Reshaping a minibinder for a tetratricopeptide repeat protein

The target sequence, from a Planctomycetota tetratricopeptide repeat protein: MSEIETLVAQQKWKRAQALLQRELLSSPTDHWVWFTLSLTYYEQKQYEQALECSKRAVQLQPDCPLALWHYAGALSMTGREEAAVAIWTVLLEMDIKQVAHGDCGEGMDWALRLINDVQYRLGRYFQRRGKTDLACAAFEKYLHNRAHGVESTYDQRPVKAYLAGTRVAR

The starting minibinder, 78 residues long: MLSLKEKIEIYDDALENNDFDDDDDFKSVLKILVKQLKKELNKEDDDDDDDEETEEEEEEDREFFRSFLRGRRKRKRR

Folding the sequences together gives this model.
């Protein structure tokens, strides 16, 4: 595991950022460096900088799931939510084996977690837009995956509360 | 699972909202995806007369689509 990967795992965002910025001097077309730099900006709540870095990663490798994920996250946090939803939809259409084992892939468990996080983000979007049937479908898939051992970055408790509320109202 | 109509709506909404810069390569990806999904939707409607695309445009779209969906070689991580 590289020094950068170690710092990211330790959530040392400023230190990881500094090394990634130096790496760009010698590797300006490495999409992994770009979307990892985007992650460090995102976690420091510097969302416009995250957007610029993740956009560059997608320009360099438009079929990389991590580049797409980081770009969608930055788009969402900068108020470009319809674009984020489009990218999340593209991610759901990708072959899970390609996500798991393709470029920058980290295995099946990792890929399933990524796709489950996409389900959560879509559910939240549809919820905010009043698209109740679509929100419920995404959240039910998310909870089904959680019940079968698939992890997620996002807490399932608000999802369970929302679905319980929609069942009562209906 | 999203239907063909739902995917088309999502992609069209993103393109219409100007959320992507004009020179964003991913905007081009979405335009091709929408074009392909609309062709698939028309086939579901059994409309045999609506193929207005040239053979060259169809081949360019197929080549782009294959390239986008084909993975690249795994890069060494540092």
């Amino acid at each position: 595991m590289s020094e950068i990967e170690t710092l990211v795992a330790q959530q040392k965002w400023k230190r990881a950022q500094a090394l990634l910025q130096r790496e760009l001097l010698s590797s300006p077309t490495d999409h992994w460096v770009w979307f990892t730099l985007s992650l460090t900006y995102y976690e420091q709540k510097q969302y416009e900088q995250a957007l610029e870095c993740s956009k560059r990663a997608v320009q360099l490798q438009p079929d990389c799931p991590l580049a797409l994920w980081h770009y969608a996250g930055a788009l969402s946090m900068t108020g470009r939510e319809e674009a984020a939803v489009a990218i999340w939809t593209v991610l759901l259409e990708m072959d899970i084996k390609q996500v798991a084992h393709g470029d920058c892939g980290e295995g099946m468990d990792w890929a399933l977690r990524l796709i489950n996080d996409v389900q959560y983000r879509l559910g939240r979007y549809f919820q905010r837009r009043g698209k109740t049937d679509l929100a419920c479908a995404a959240f039910e898939k998310y909870l089904h995956n959680r019940a079968h051992g698939v992890e997620s970055t996002y807490d399932q408790r608000p999802v369970k509360a929302y679905l319980a509320g929609t069942r009562v109202a209906r | 699972m999203l239907s063909l109509k739902e995917k088309i709506e999502i992609y069209d909404d993103a393109l219409e909202n100007n959320d992507f810069d004009d020179d964003d390569d991913f905007k081009s990806v979405l335009k091709i995806l929408v074009k392909q999904l609309k062709k698939e939707l028309n086939k579901e409607d059994d409309d045999d007369d609506d193929d207005e695309e040239t053979e060259e445009e169809e081949e360019e779209d197929r080549e782009f689509f294959r390239s986008f969906l084909r993975g690249r070689r795994k890069r060494k991580r540092r």

The site centred on a largely nonpolar helical surface of the target, including A83, V85, A86, I87, T89 and V90, bordered by charged K55, R80, E82 and E93. The binder met it with three helices and an aspartate-rich loop following the first. All structures and binding effects here were predicted by computer, with none measured. Mutations always refer to the binder, and each design was built from and compared with the best so far, called the reference.

1. L2N/D19F/D25N changed two loop residues and one in helix 2. L2 had rested on target T89 and F126, D19 on R80 and A83, and D25 had grazed Q59. The set appeared highly detrimental to predicted binding, and no reliable pose emerged. Lost leucine packing or a bulky ring at 19 could be responsible.

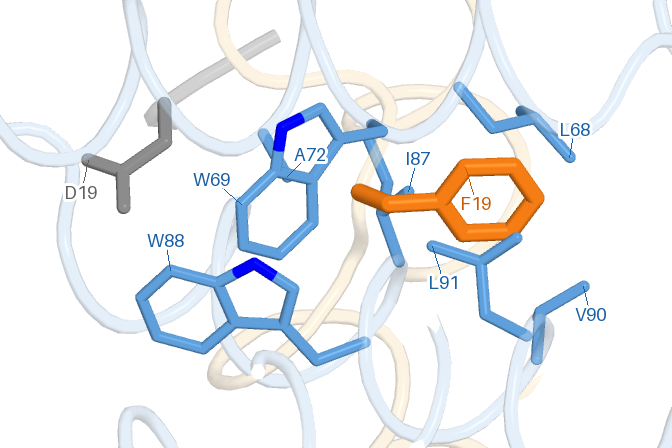
D19F overlaid on the reference pose near target L68, W69 and I87, with the old side chain gray, the new one orange and target residues blue. Dashes in these pictures mark polar contacts in a single prediction; some don't hold up in repeat predictions, and the text doesn't count them.

2. Y11D/L30Y replaced a helix 1 tyrosine lying across target A86, T89 and V90, and a helix 2 leucine against A86. Owing to the pair, the modelled complex weakened sharply and lacked a trustworthy pose. This nonpolar patch probably suits a ring better than a carboxylate, though crowding at 30 may have contributed.

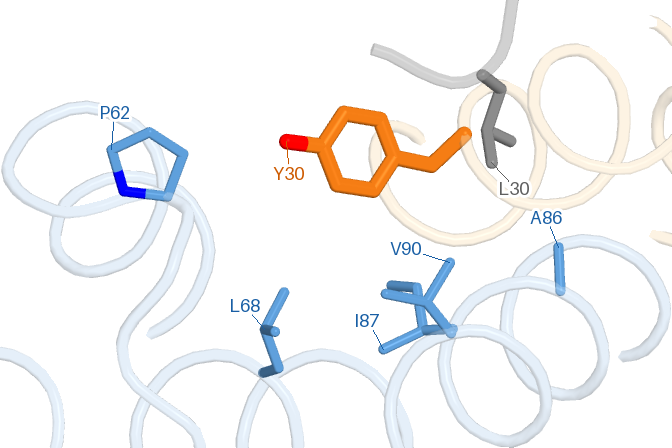
L30Y overlaid on the reference pose, with target A86, I87 and V90.

3. R75N/R77K altered two tail arginines that had no lasting hold on the target. When assessed, the variant was predicted to bind about as strongly as the reference, and it was not kept. N75 only brushed target D103 and K77 stayed free, suggesting that these positions mattered little.

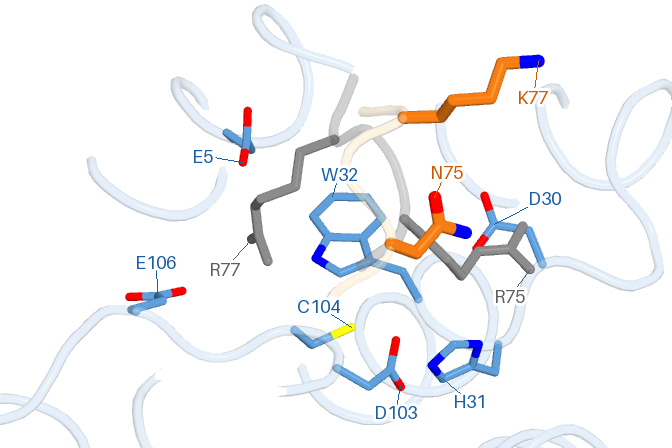
R75N/R77K, with target W32, D103 and E106.

4. F26I/D61I/R70K changed a helix 2 ring nestled against target V58, L68, I87 and V90. In helix 3, D61 had no stable partner and R70 skimmed target Q98. With these mutations in place, predicted binding was stronger, and this became the reference. I26 retained target V58 and I87, I61 and K70 made no lasting contact, and binder F65 settled onto target P62. The smaller residue at 26 may have let the helices seat better, but no mutation was tested alone.

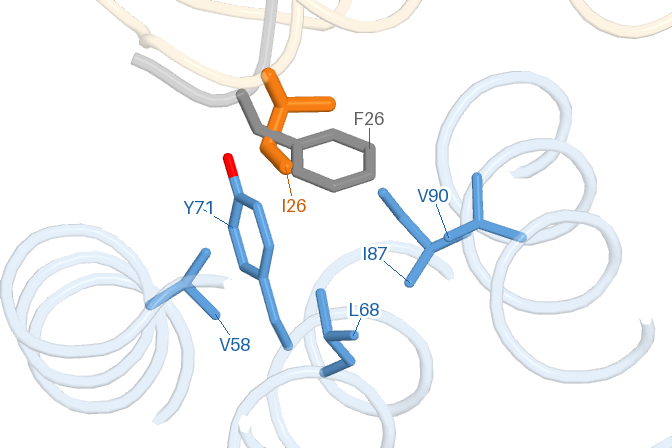
F26I, with target V58, L68, I87 and V90.

5. E9A/K70Y replaced a helix 1 glutamate that formed a salt bridge with target K131, along with the unengaged K70. The variant was predicted to bind far less tightly than the reference, with no dependable pose. Either losing the charge pair or adding a ring to helix 3 might explain it.

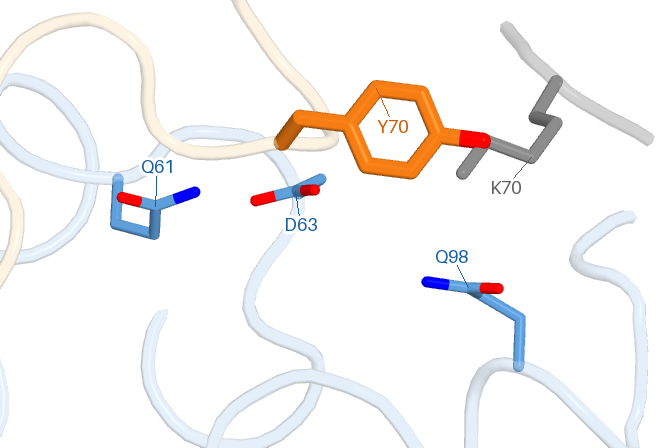
K70Y overlaid on the reference pose, with target Q61, D63 and Q98.

6. D19S/K70S put serines in place of the loop aspartate lying on target R80 and A83 and the free helix 3 lysine. The pair appeared inconsequential for predicted binding and was not kept. S19 still touched target A83, while binder N17 lost its hydrogen bond to E82 and I26 left V58. Easing the repulsion between D19 and target E82 may have offset those losses.

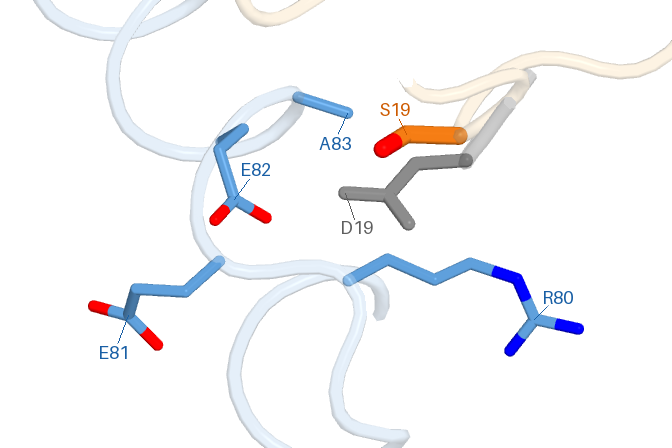
D19S, with target R80, E82 and A83.

7. D19N/L30A/F68L neutralized the same aspartate, shortened the leucine on target A86, and removed a helix 3 ring that met target P62, L68 and V90. Owing to these changes, the modelled complex weakened greatly, leaving its pose uncertain. Since a neutral serine had been tolerated at 19, reduced packing at 30 or 68 seems the likelier cause.

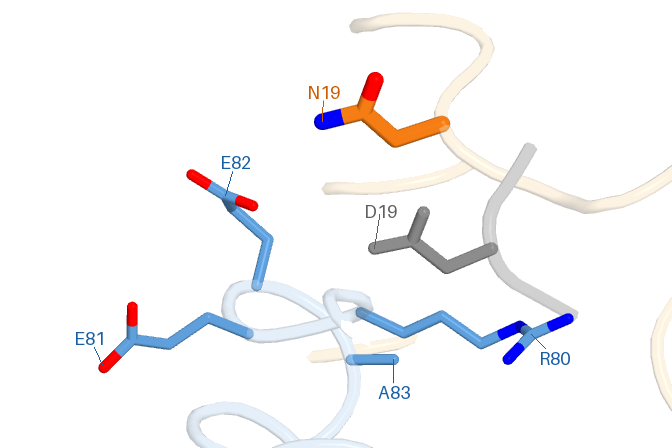
D19N overlaid on the reference pose, with target R80, E82 and A83.

8. D23S/I26V changed a loop aspartate paired with target K55 and trimmed the isoleucine on V58 and I87. On assessment, the variant was predicted to bind much less strongly than the reference. The binder shifted: S23 had no partner, V26 made only glancing contacts, and binder N17 and F65 lost their holds on target E82 and P62. Valine may be too short here, and the salt bridge may also have helped position the loop.

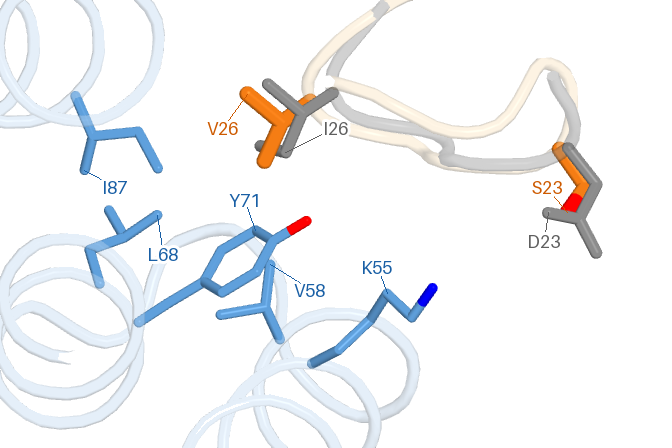
D23S/I26V, with target K55, V58 and I87.

9. N17S/F65Y shortened a loop residue hydrogen-bonded to target E82 and added a hydroxyl to the helix 3 ring on target P62. With both in place, computed binding was stronger, making this the new reference. S17 only grazed E82, Y65 had no persistent contact and I26 left target V58, but binder D19 gained a hydrogen bond to the E82 backbone. The loop may have seated better, although the contacts do not fully explain the gain.

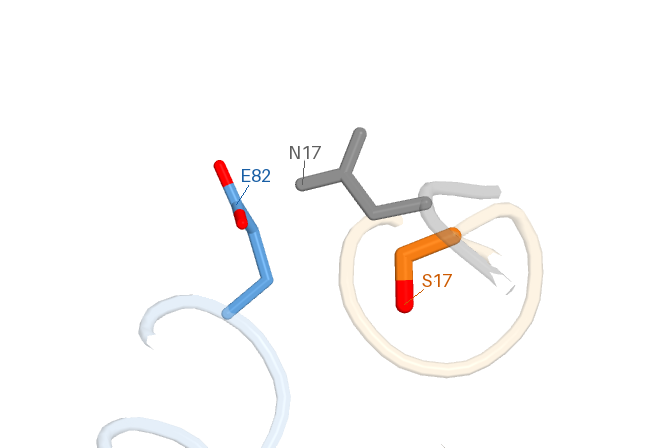
N17S, with target E82.

10. Y11N/D23S replaced the tyrosine covering target A86, T89 and V90 and the aspartate paired with K55. This variant was expected to bind far less tightly than the reference and could not be placed reliably. Both positions had figured in earlier setbacks, so lost aromatic packing and lost charge pairing were each plausible causes.

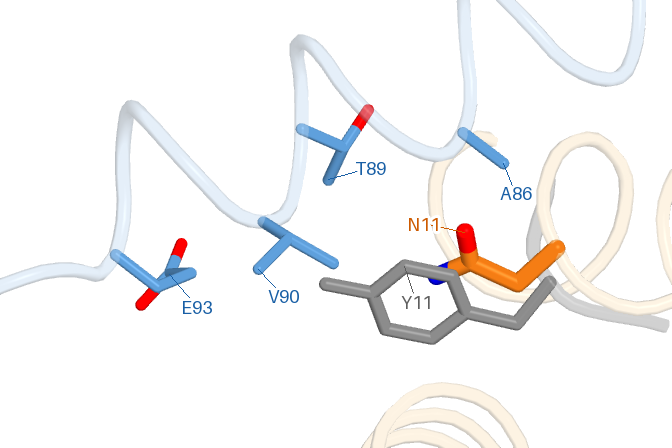
Y11N, with target A86, T89, V90 and E93.

11. A14K/L30M changed a helix 1 alanine just within reach of target E82, A83 and A86, and the leucine now lightly touching A86 and V90. The pair appeared strongly detrimental to predicted binding, with no convincing pose. Lysine might have paired with E82, but perhaps there was no room for so long a side chain.

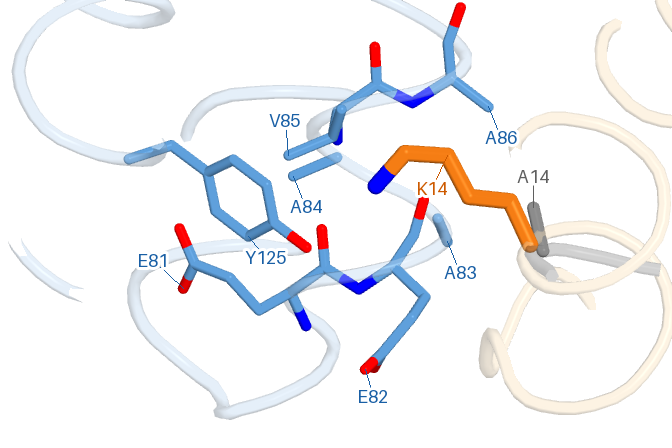
A14K overlaid on the reference pose, with target E82, A83 and A86.

12. L2N/A14H/F68M altered the leucine on target T89 and F126, the same alanine, and the ring on target P62, D63 and V90. Owing to the three mutations, the computed complex weakened severely and had no clear arrangement. Crowding at 14 would fit again, as would poorer nonpolar packing at 2 or 68.

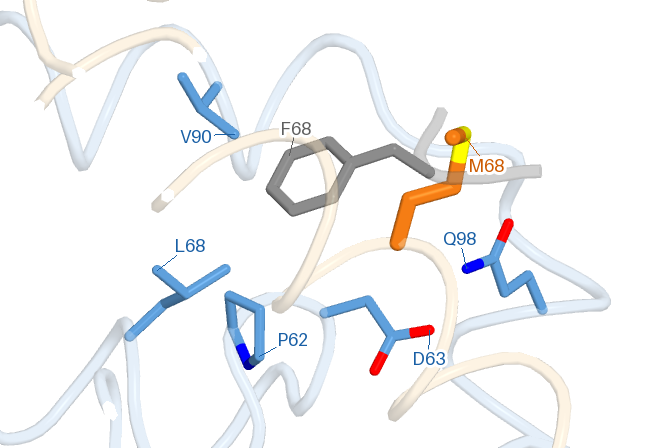
F68M overlaid on the reference pose, with target P62, D63 and V90.

13. D19R/F68M combined that ring replacement with a charge reversal at D19, which hydrogen-bonded to the backbone of target E82 and A83. Its binding was predicted to be much weaker than the reference's. R19 formed a salt bridge with target E82 and a backbone hydrogen bond with R80, while M68 merely skimmed P62, D63 and M94. Binder E9 and I10 gained contacts, but K7, F20 and D21 lost packing on target T89, Y71 and K55, respectively. New charge pairs apparently could not make up for a looser fit.

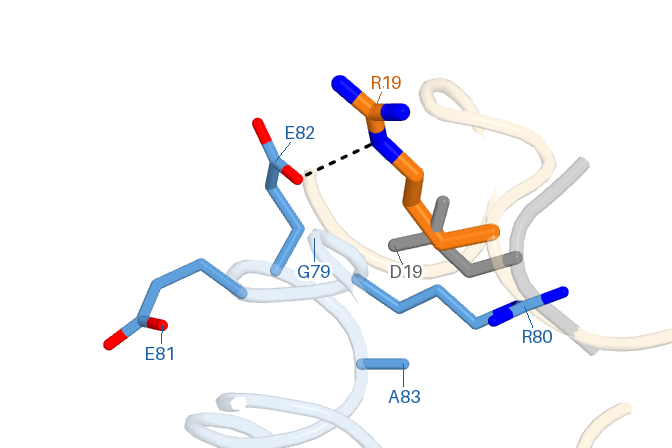
D19R, with target R80, E82 and A83.

14. I10L/I26A/L30S reshaped a helix 1 isoleucine on target V85 and A86 and shrank two helix 2 residues, one on target I87 and one near A86 and V90. With these in place, predicted binding was far weaker than for the reference, and the pose was unresolved. Stripping nonpolar bulk from helix 2 is a likely reason, though I10L may share the blame.

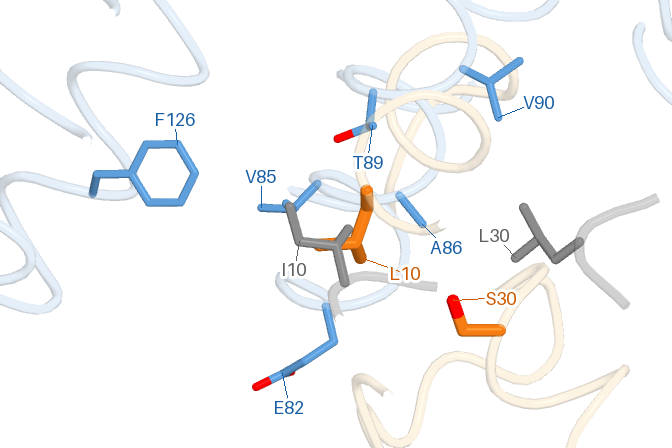
I10L/L30S overlaid on the reference pose, with target V85, A86 and V90.

15. F20M/D21K changed a loop ring set against target Y71, A83 and I87, and an aspartate salt-bridged to target K55 near E52. The variant was predicted to bind less tightly than the reference. M20 kept only A83 and K21 found no partner, although binder R72 paired with target D63. Methionine probably covered less surface, and lysine could not complement K55.

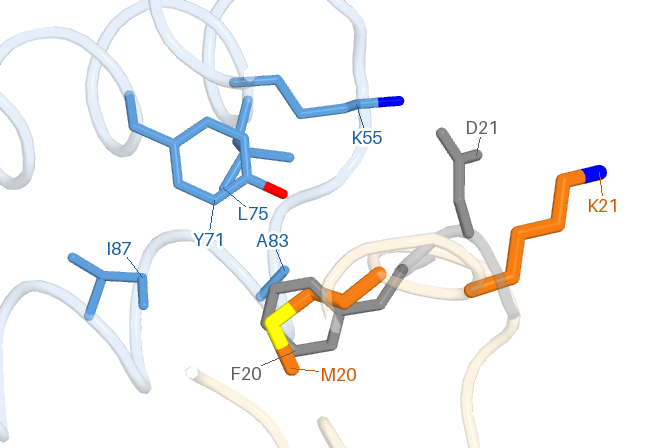
F20M/D21K, with target K55, Y71, A83 and I87.

16. I10V/D19Y/F20V trimmed the isoleucine on target V85 and A86, enlarged the backbone-binding aspartate, and removed the ring on target Y71, A83 and I87. The combination appeared very harmful to predicted binding and gave no credible pose. The valines may have left gaps, while tyrosine may have crowded the loop.

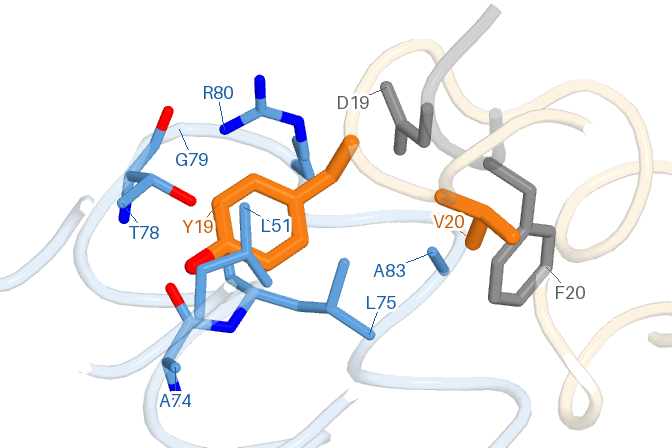
D19Y/F20V overlaid on the reference pose, with target L75, R80 and A83.

17. A14I/L69K enlarged the alanine near target E82, A83 and A86 and replaced a helix 3 leucine that lay on target M94 and shared a backbone hydrogen bond with D95. Owing to the pair, the modelled complex weakened greatly, with no settled pose. Bulk at 14 was again suspect, as was a charge against nonpolar M94.

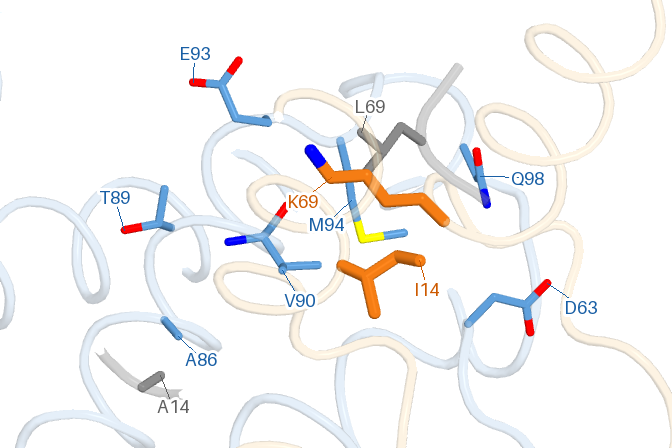
A14I/L69K overlaid on the reference pose, with target A86, V90 and M94.

The best design overall was design 9, which carried F26I/D61I/R70K from design 4 together with N17S/F65Y. It was predicted to bind far better than the start, with a confidently modelled interface.

Its sequence: MLSLKEKIEIYDDALESNDFDDDDDIKSVLKILVKQLKKELNKEDDDDDDDEETEEEEEEIREFYRSFLKGRRKRKRR

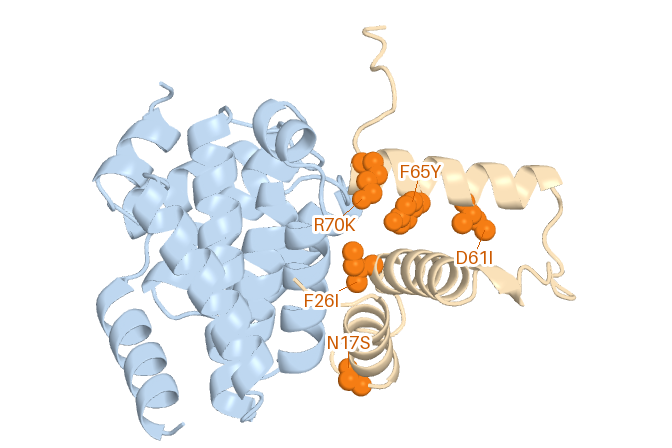
The final complex, with the target pale blue, the binder pale orange and side chains that differ from the start as orange spheres.

The predictions favor a binder that covers the target's nonpolar surface with closely fitting side chains: aliphatic L2 and I10 and aromatic Y11 along target V85 to V90, aromatic F20 on target Y71, and medium-sized I26 on target I87. In helix 3, they favor a ring at 68 against target P62 and V90, and leucine at 69 against M94. Around this core, they favor acidic D21 and D23 by target K55, D24 hydrogen-bonded to Y71, basic K7 by E93, and small polar residues at 17 and 19 near E82.

They argue against bulk at binder positions 14 and 19, going smaller than isoleucine at 26, replacing L30, and giving up the rings at 11, 20 or 68. Because every design combined mutations, these preferences are inferences from the overall pattern.